# Substitutions in a nanobody against a phage protein

The site on this phage protein posed a problem of mixed chemistry. Its helices presented leucine, valine, methionine and phenylalanine side chains alongside glutamines and charged residues. A binder had to cover the nonpolar surface while leaving the polar groups either water or a suitable partner.

Target sequence: MKLPTLDELRQQCRIDTEHEDDILLGYLSAAKEKASNYLNRTLYEENVPNDDPNGIEITPVIKLALMLAVGFWYDTRELKKIPQGFYELLSDYRISPMRAK

Starting nanobody (VHH) sequence: QVQLVESGGGSVQPGGSLRLSCVVSGYTFSVRAMGWFRQVPGKGLEWVSGILWRSGNTYYADSVKGRFTISQDNAKNTVYLQMNSLKPEDTAMYYCAAYVFEPEPNDLYFYWGKGTQVTVSS

Predicted starting complex, target first:
Amino acid sequence: MKLPTLDELRQQCRIDTEHEDDILLGYLSAAKEKASNYLNRTLYEENVPNDDPNGIEITPVIKLALMLAVGFWYDTRELKKIPQGFYELLSDYRISPMRAK
Amino acid sequence: QVQLVESGGGSVQPGGSLRLSCVVSGYTFSVRAMGWFRQVPGKGLEWVSGILWRSGNTYYADSVKGRFTISQDNAKNTVYLQMNSLKPEDTAMYYCAAYVFEPEPNDLYFYWGKGTQVTVSS
């Protein structure tokens, strides 16, 4: 799947204007990085490259997790917190650093 | 403070249908998302489906896509899971989950229901 679009992020946060697009993109970038770090995998919108066998295409649950994280940070403005349940949504896709493959 | 109550589980034959419901109740809250997980004994939780409350956008695991439909009744703080073309592999305890915003203390909480059993067998 594709990453969340600005239109989707605005709808998630009930934003009617483009004035906060930069902050929404910042939250999305942070959510993507936290998901990737937890999974120990690079997220791809399309085809995983052959030279990155641990990569993962964005699944519906990964996109849902990104949307929830952006919405949470927009609601709370508390970037140091991770929304409860974020890692639970991702846990089945995780590769352990000690048990890659 | 917030409670989730599932209903609609039961036993059906393969190819049958069931409709699960989950109601959120409590004081001073706003639902942000709801969804369903399932668990076979001895296995981990599997995410099934989710719905973003404000947009109504829906998401499905590949194993259920095209067979299951998640929907919402915003006025009742209720989510539904219509399960069609059920297979024996769908046998599990189904848990409702919700992301709920509470203005006091201005935080987002993740709540679980107690689960409802779905059994698909001949």
């Amino acid at each position: 799947m594709k990453l969340p679009t600005l239109d989707e992020l605005r709808q998630q946060c009930r934003i009617d204007t483009e004035h906060e697009d930069d902050i929404l993109l910042g939250y999305l970038s942070a959510a993507k990085e936290k998901a990737s770090n937890y999974l120990n995998r690079t997220l791809y919108e399309e085809n995983v490259p052959n030279d990155d066998p641990n990569g993962i295409e964005i699944t519906p649950v990964i996109k849902l997790a990104l949307m929830l994280a952006v919405g949470f940070w927009y609601d709370t403005r508390e970037l140091k917190k991770i929304p409860q349940g974020f890692y639970e949504l991702l846990s089945d896709y995780r590769i352990s650093p000690m048990r890659a493959k | 403070q917030v409670q989730l109550v599932e209903s609609g589980g039961g036993s059906v034959q393969p190819g049958g249908s069931l409709r699960l419901s989950c109601v959120v109740s409590g004081y001073t809250f706003s639902v942000r998302a709801m969804g369903w997980f399932r668990q076979v004994p001895g296995k981990g939780l599997e995410w099934v489906s989710g719905i973003l409350w404000r947009s109504g956008n829906t998401y499905y695991a590949d194993s259920v896509k095209g067979r299951f439909t998640i929907s919402q009744d915003n006025a009742k703080n209720t989510v539904y899971l219509q399960m069609n073309s059920l297979k024996p592999e769908d046998t599990a305890m189904y848990y409702c989950a919700a992301y709920v915003f509470e203005p006091e203390p201005n935080d987002l909480y993740f709540y679980w229901g107690k689960g409802t059993q779905v059994t698909v067998s001949s």

All structures and binding effects here were computed, and none was measured. Numbering runs sequentially along each chain rather than by an antibody scheme. Each candidate was made from, and compared with, the parent sequence, meaning the best design up to that point.

## Y99L+N106H

Predicted binding after Y99L+N106H was much weaker. In the binder's CDR3, Y99 had lain against target L68, Q84 and G85 and hydrogen-bonded to the backbone of Q84 and F86, while N106 had only grazed target D75 and T76. The candidate could not be placed reliably on the target. Leucine lacks tyrosine's ring and hydroxyl, a plausible cause, although the two substitutions were not separated here.

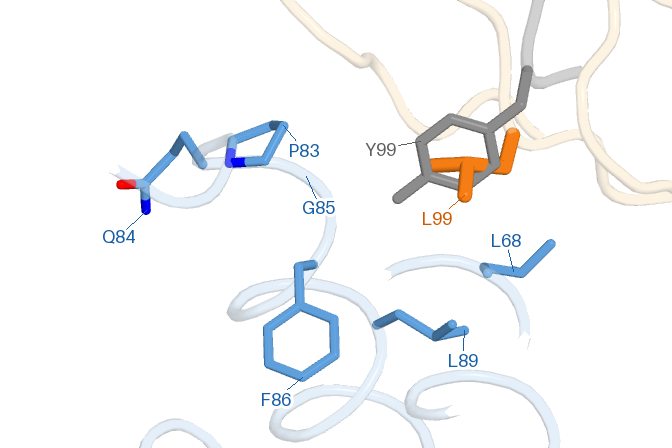
Y99L near target L68, Q84, G85 and F86, with the old side chain in gray, the new one in orange and target residues in blue. Here and below, any dashes link polar atoms that lie close in one sampled model; only those that persist from model to model count as bonds in the text.

## F110R

With F110R, modelled binding suffered badly. F110 in CDR3 had rested on target Q84 and G85, with a hydrogen bond from its backbone to Q84. No dependable binding mode emerged for the arginine, which suggested that a flexible, charged side chain was a poor replacement for the ring in this parent sequence.

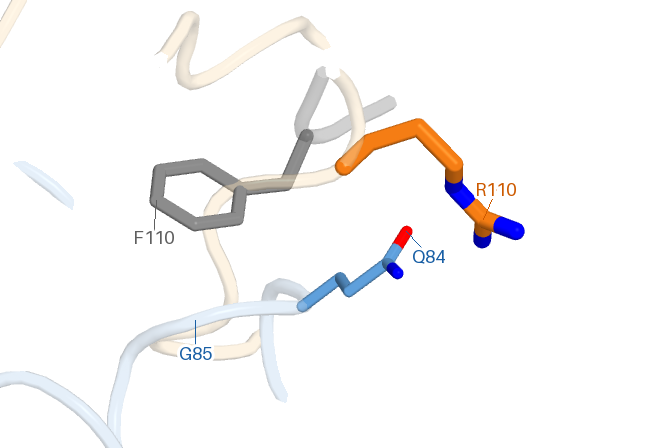
F110R overlaid on the parent pose, beside target Q84 and G85.

## R32P+Y109D

The R32P+Y109D substitutions severely compromised predicted affinity. R32 in CDR1 had formed a salt bridge with target D75, whereas Y109 in CDR3 had scarcely reached target Q84. The candidate's placement was uncertain. Proline removed the bridging charge and may have distorted CDR1, but the new aspartate could also have contributed.

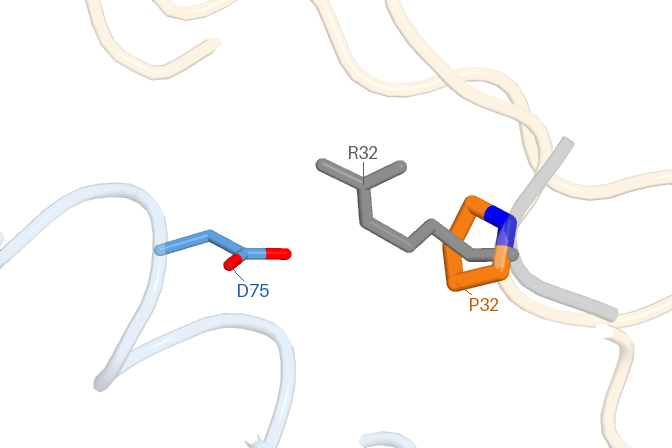
R32P overlaid on the parent pose, beside target D75.

## L52R+Y59H

The L52R+Y59H candidate was predicted to be a far worse binder than the parent sequence. In CDR2, L52 had nestled among target Q12, L64, M67 and L68, and Y59 had covered target P60, K63 and L64. No convincing complex remained. Burying arginine among mostly nonpolar residues was probably costly, and histidine offered a smaller, more polar ring, so either could have been responsible.

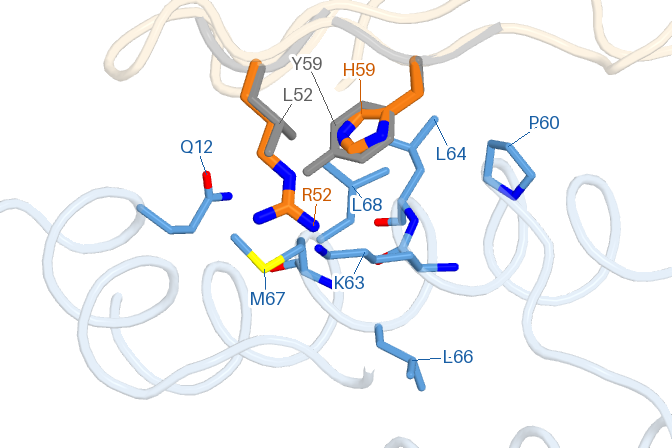
L52R+Y59H overlaid on the parent pose, with target Q12, P60, K63, L64, M67 and L68.

## L52V

Once L52V was built into the binder, the target was expected to find it a much looser partner. Valine kept the position hydrophobic, yet the candidate had no reliable pose. Being shorter and branched closer to the backbone, it probably could not fill the space that leucine had occupied against target L64, M67 and L68.

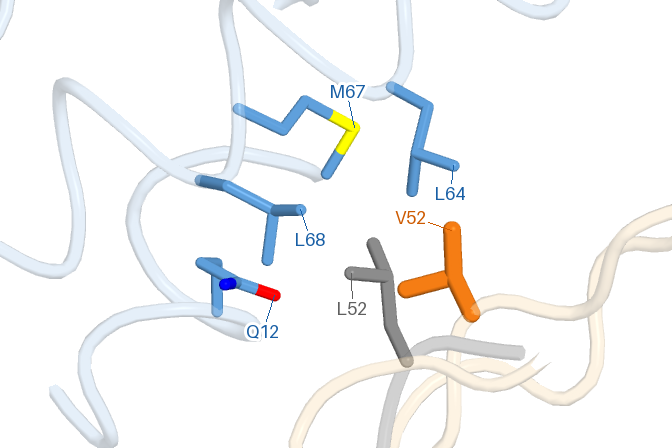
L52V among target Q12, L64, M67 and L68.

## N57F+N106Q

Computed binding after N57F+N106Q was stronger, and this candidate became the parent sequence. N57 in CDR2 had only brushed target Q11, but F57 spread across E8, Q11 and M67. In CDR3, the longer Q106 settled against target T76. The ring plausibly extended the nonpolar interface, though neither substitution was tested alone.

Elsewhere, binder S55 gained a hydrogen bond to target Q12, and binder F101 met target T76. Binder Y99 picked up target L89 while giving up its packing against Q84 and its hydrogen bonds to the target backbone.

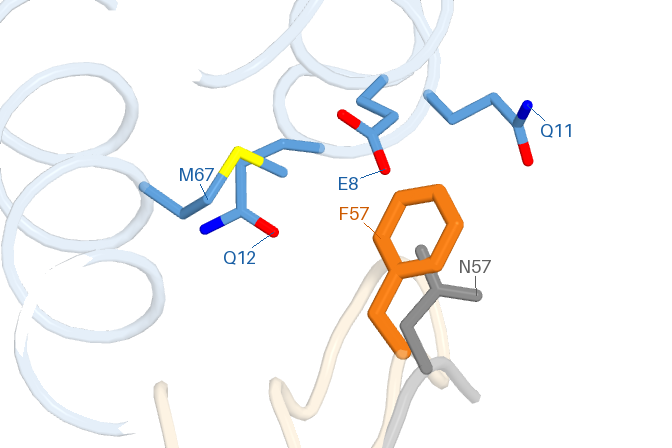
N57F beside target E8, Q11, Q12 and M67.

## R54N+F110R

With R54N+F110R, predicted binding improved, and both substitutions were carried forward. R54 in CDR2 had formed a salt bridge with target D75 but also lain against the like-charged target R14. N54 lost the bridge while still touching and hydrogen-bonding to R14, presumably with less repulsion.

In this parent sequence, binder F110 rested on target E88 rather than Q84 and G85. R110 kept that contact and added a salt bridge. The changed surroundings may explain why F110R had fared so differently earlier, but its share could not be separated from that of R54N.

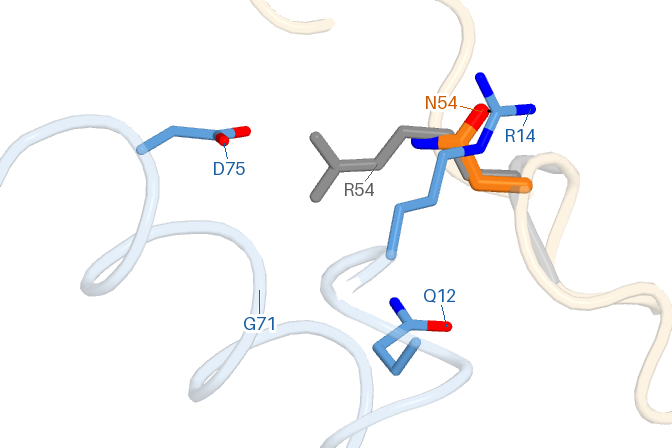
R54N near target Q12, R14 and D75.

## F57D

The F57D substitution sharply reduced modelled affinity. Where the ring had covered target E8, Q11 and M67, aspartate made only glancing contact with Q11. Binder S55 lost its hydrogen bond to target Q12, although binder W47 gained contact with target L64. Lost nonpolar surface and a negative charge near E8 were the likely costs.

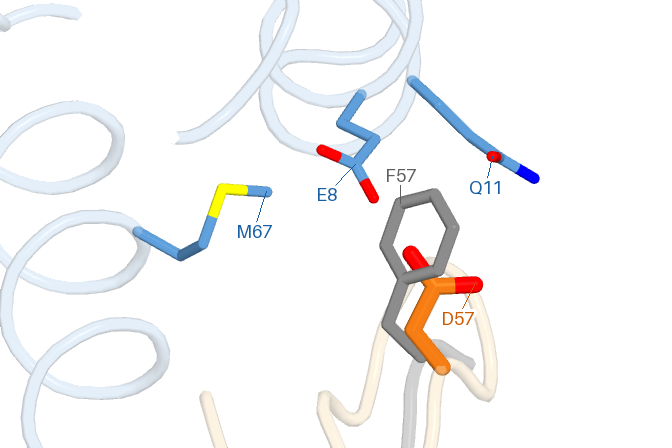
F57D beside target E8, Q11 and M67.

## Y59D

The Y59D candidate was a far worse predicted binder than the parent sequence. Tyrosine's packing against target P60, K63 and L64 gave way to an unresolved binding mode. Aspartate might in principle have paired with K63, but this patch seemed to need a broad, uncharged surface more than an opposite charge.

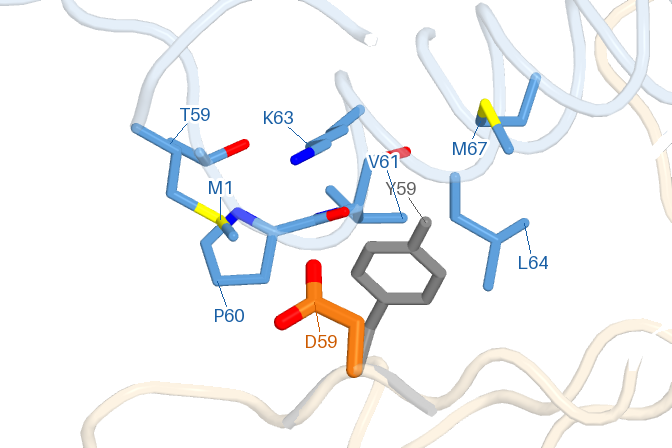
Y59D overlaid on the parent pose, with target P60, K63 and L64.

## F57L+Y59V

With F57L+Y59V built in, the binder was modelled as a looser partner for the target. Binder L57 retained target E8 and M67 but lost Q11, and V59 reached only target P60. Binder L108 also left target F72, while N54 gained a hydrogen bond to the backbone of target Q12. The smaller hydrophobic residues preserved some packing, perhaps explaining why the setback was milder than with aspartate at either position.

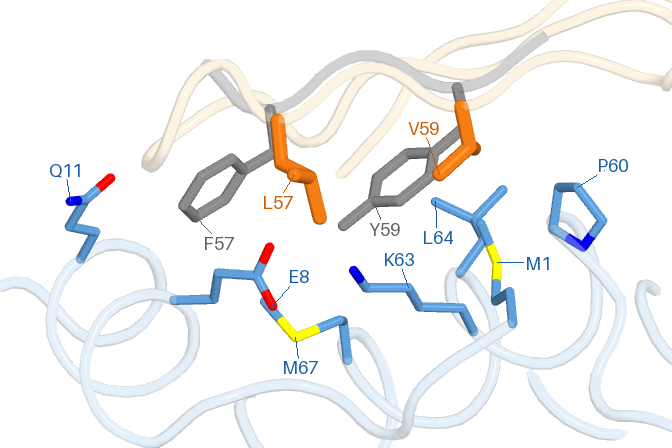
F57L+Y59V with target E8, Q11, P60, K63, L64 and M67.

## Y59W

Predicted binding after Y59W was much weaker. Tryptophan kept the contacts with target P60, K63 and L64 and added M1 and M67, so the contacts did not explain the loss. The larger ring may have fitted awkwardly despite touching more of the target.

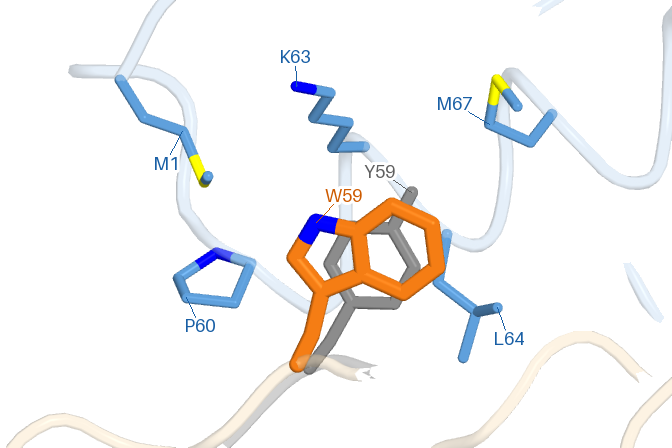
Y59W against target M1, P60, K63, L64 and M67.

## Y99A

With Y99A, computed binding suffered greatly. Binder Y99 had spanned target L68, G85 and L89, and the alanine candidate could not be positioned with confidence. The tyrosine's hydrogen bonds to the target were already absent from the parent sequence, so the missing bulk of the ring was the likelier cause.

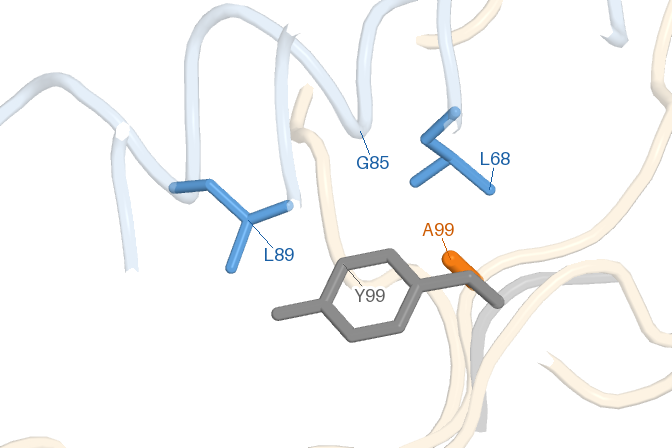
Y99A overlaid on the parent pose, with target L68, G85 and L89.

## L52A+D107W

The L52A+D107W substitutions heavily compromised expected affinity. Binder L52 had filled the space by target L64, M67 and L68. D107 in CDR3 had made a salt bridge with target K81 and a hydrogen bond to the backbone of Q84. No trustworthy pose was found. Given the L52V result, alanine alone might have sufficed, leaving the effect of tryptophan unknown.

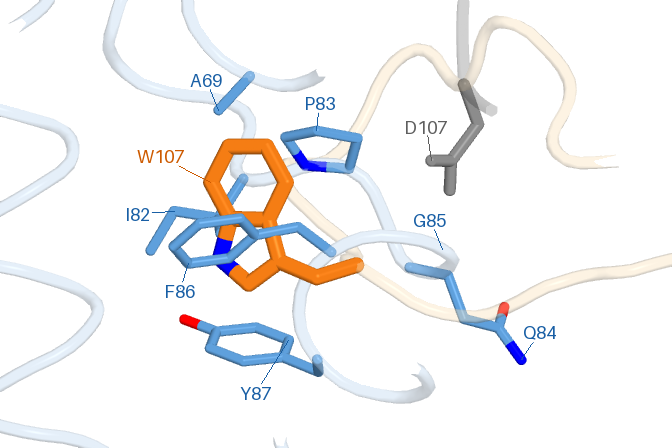
D107W overlaid on the parent pose, near target I82, P83, Q84 and G85.

## Y99L

The Y99L candidate was computed to be a far worse binder than the parent sequence. Leucine made no lasting contact with the target, and the nanobody shifted, separating binder Y59 from target P60 and binder L108 from target L68. Together with Y99A, this suggested that the tyrosine ring helped to set the orientation of the whole binder.

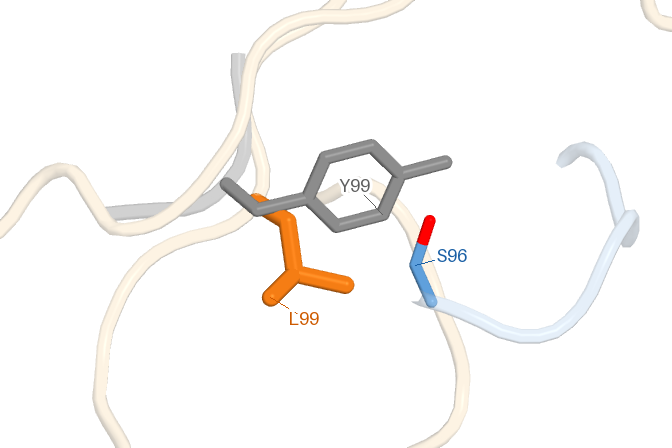
Y99L with the parent binder overlaid on the new pose, showing target S96.

## G50R+R110W

Once G50R+R110W was introduced, the target was predicted to find the binder a much looser partner. G50 in CDR2 had sat just within reach of target L64, and binder R110 had paired with target E88. The complex was no longer well defined. Arginine may have crowded L64, while tryptophan could not supply the salt bridge.

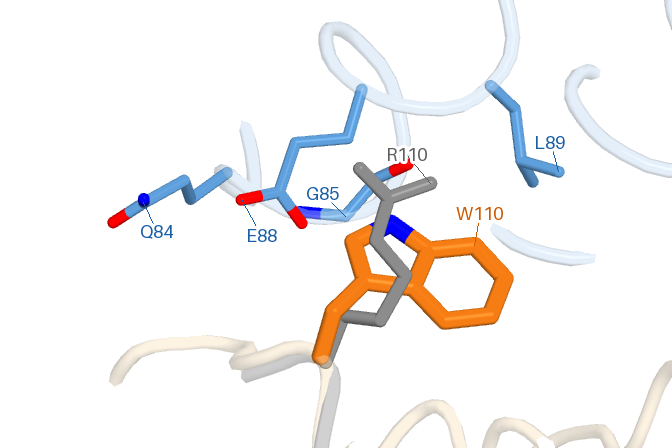
R110W overlaid on the parent pose, with target Q84, G85, E88 and L89.

## G50K

Modelled binding after G50K was much weaker. Although glycine had hardly touched target L64, lysine alone left the binder without a credible pose. Both substitutions at position 50 were consistent with there being little room for a long, charged side chain beside this nonpolar surface.

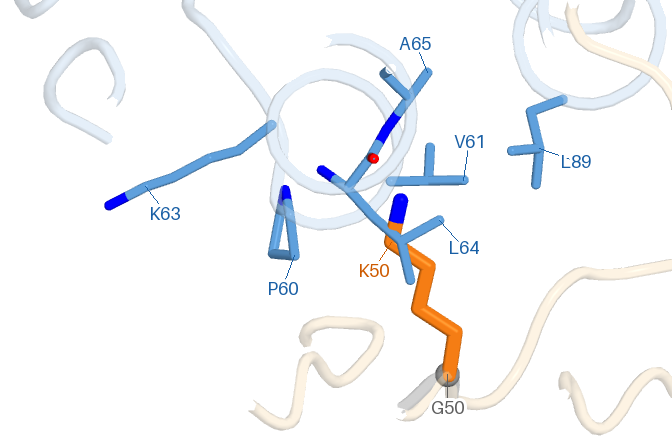
G50K overlaid on the parent pose, near target P60, V61, L64 and L89.

## Y109K

With Y109K, predicted binding improved, and the candidate became the parent sequence. Binder Y109 had only skimmed target Q84, and K109 held no persistent target contact, so direct interactions did not explain the gain. An effect on CDR3 conformation or longer-range electrostatics was possible.

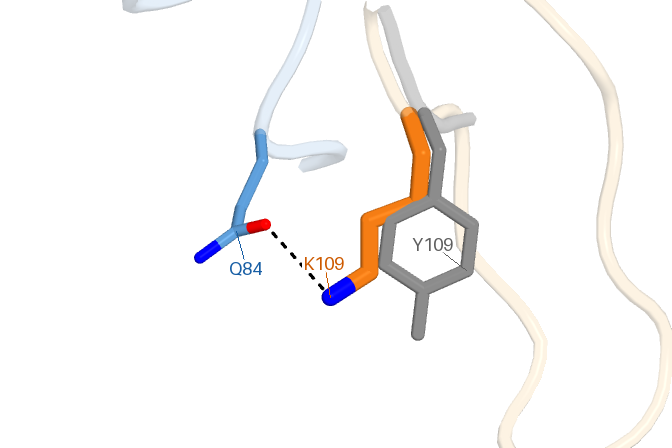
Y109K near target Q84.

## I51G+R110F

The I51G+R110F substitutions greatly lowered predicted affinity. Binder F110 still leaned on target E88 but formed no salt bridge. In CDR2, G51 lost isoleucine's marginal contact with target L64. Binder D107 also lost its salt bridge to target K81, although Q106 gained a backbone hydrogen bond to that lysine and S55 packed against target Q12. Lost charge pairing, a more flexible CDR2 or both could have been responsible.

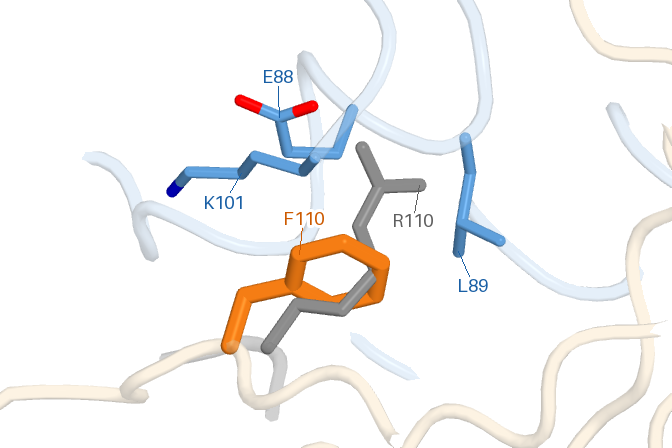
R110F with target E88, L89 and K101.

## The design with R54N+N57F+N106Q+Y109K+F110R

The best design overall carried these five substitutions. It was predicted to bind far better than the starting nanobody, and its interface was modelled with confidence.

Final sequence: QVQLVESGGGSVQPGGSLRLSCVVSGYTFSVRAMGWFRQVPGKGLEWVSGILWNSGFTYYADSVKGRFTISQDNAKNTVYLQMNSLKPEDTAMYYCAAYVFEPEPQDLKRYWGKGTQVTVSS

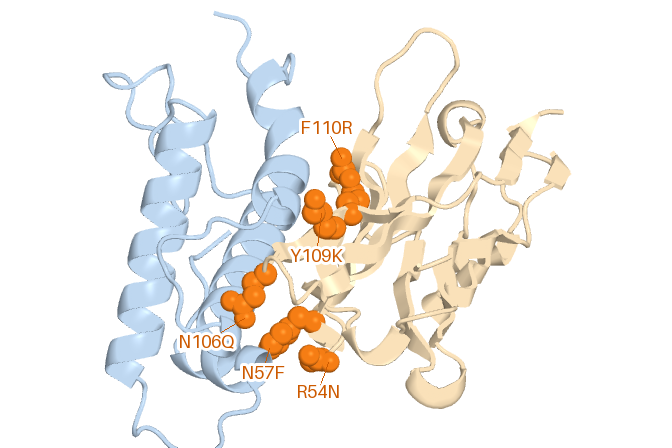
The final complex, with the target in pale blue, the binder in pale orange and side chains that differ from the start as orange spheres.

## What this target wanted from a binder

The predictions favored closely fitted hydrophobic side chains over the target's helices: binder L52 on target L64, M67 and L68, Y59 on target P60, K63 and L64, and Y99 on target L68, G85 and L89. Phenylalanine at binder position 57 extended this cover toward target E8 and Q11. Binder W47, F101 and L108 added packing but were never varied.

Around that core, the favored design matched charges, pairing binder R32 with target D75, D107 with target K81 and R110 with target E88. It placed neutral polar residues, N54 and Q106, beside target R14 and T76 respectively. Arginine at 110 was favored only in company with other substitutions, while lysine at 109 helped without a steady contact.

The predictions argued against shrinking binder positions 52 or 99, putting aspartate at 57 or 59, enlarging 59 to tryptophan, or replacing G50 with a long, charged residue. In the core they favored a particular size and shape over hydrophobicity alone, with charges kept to the rim.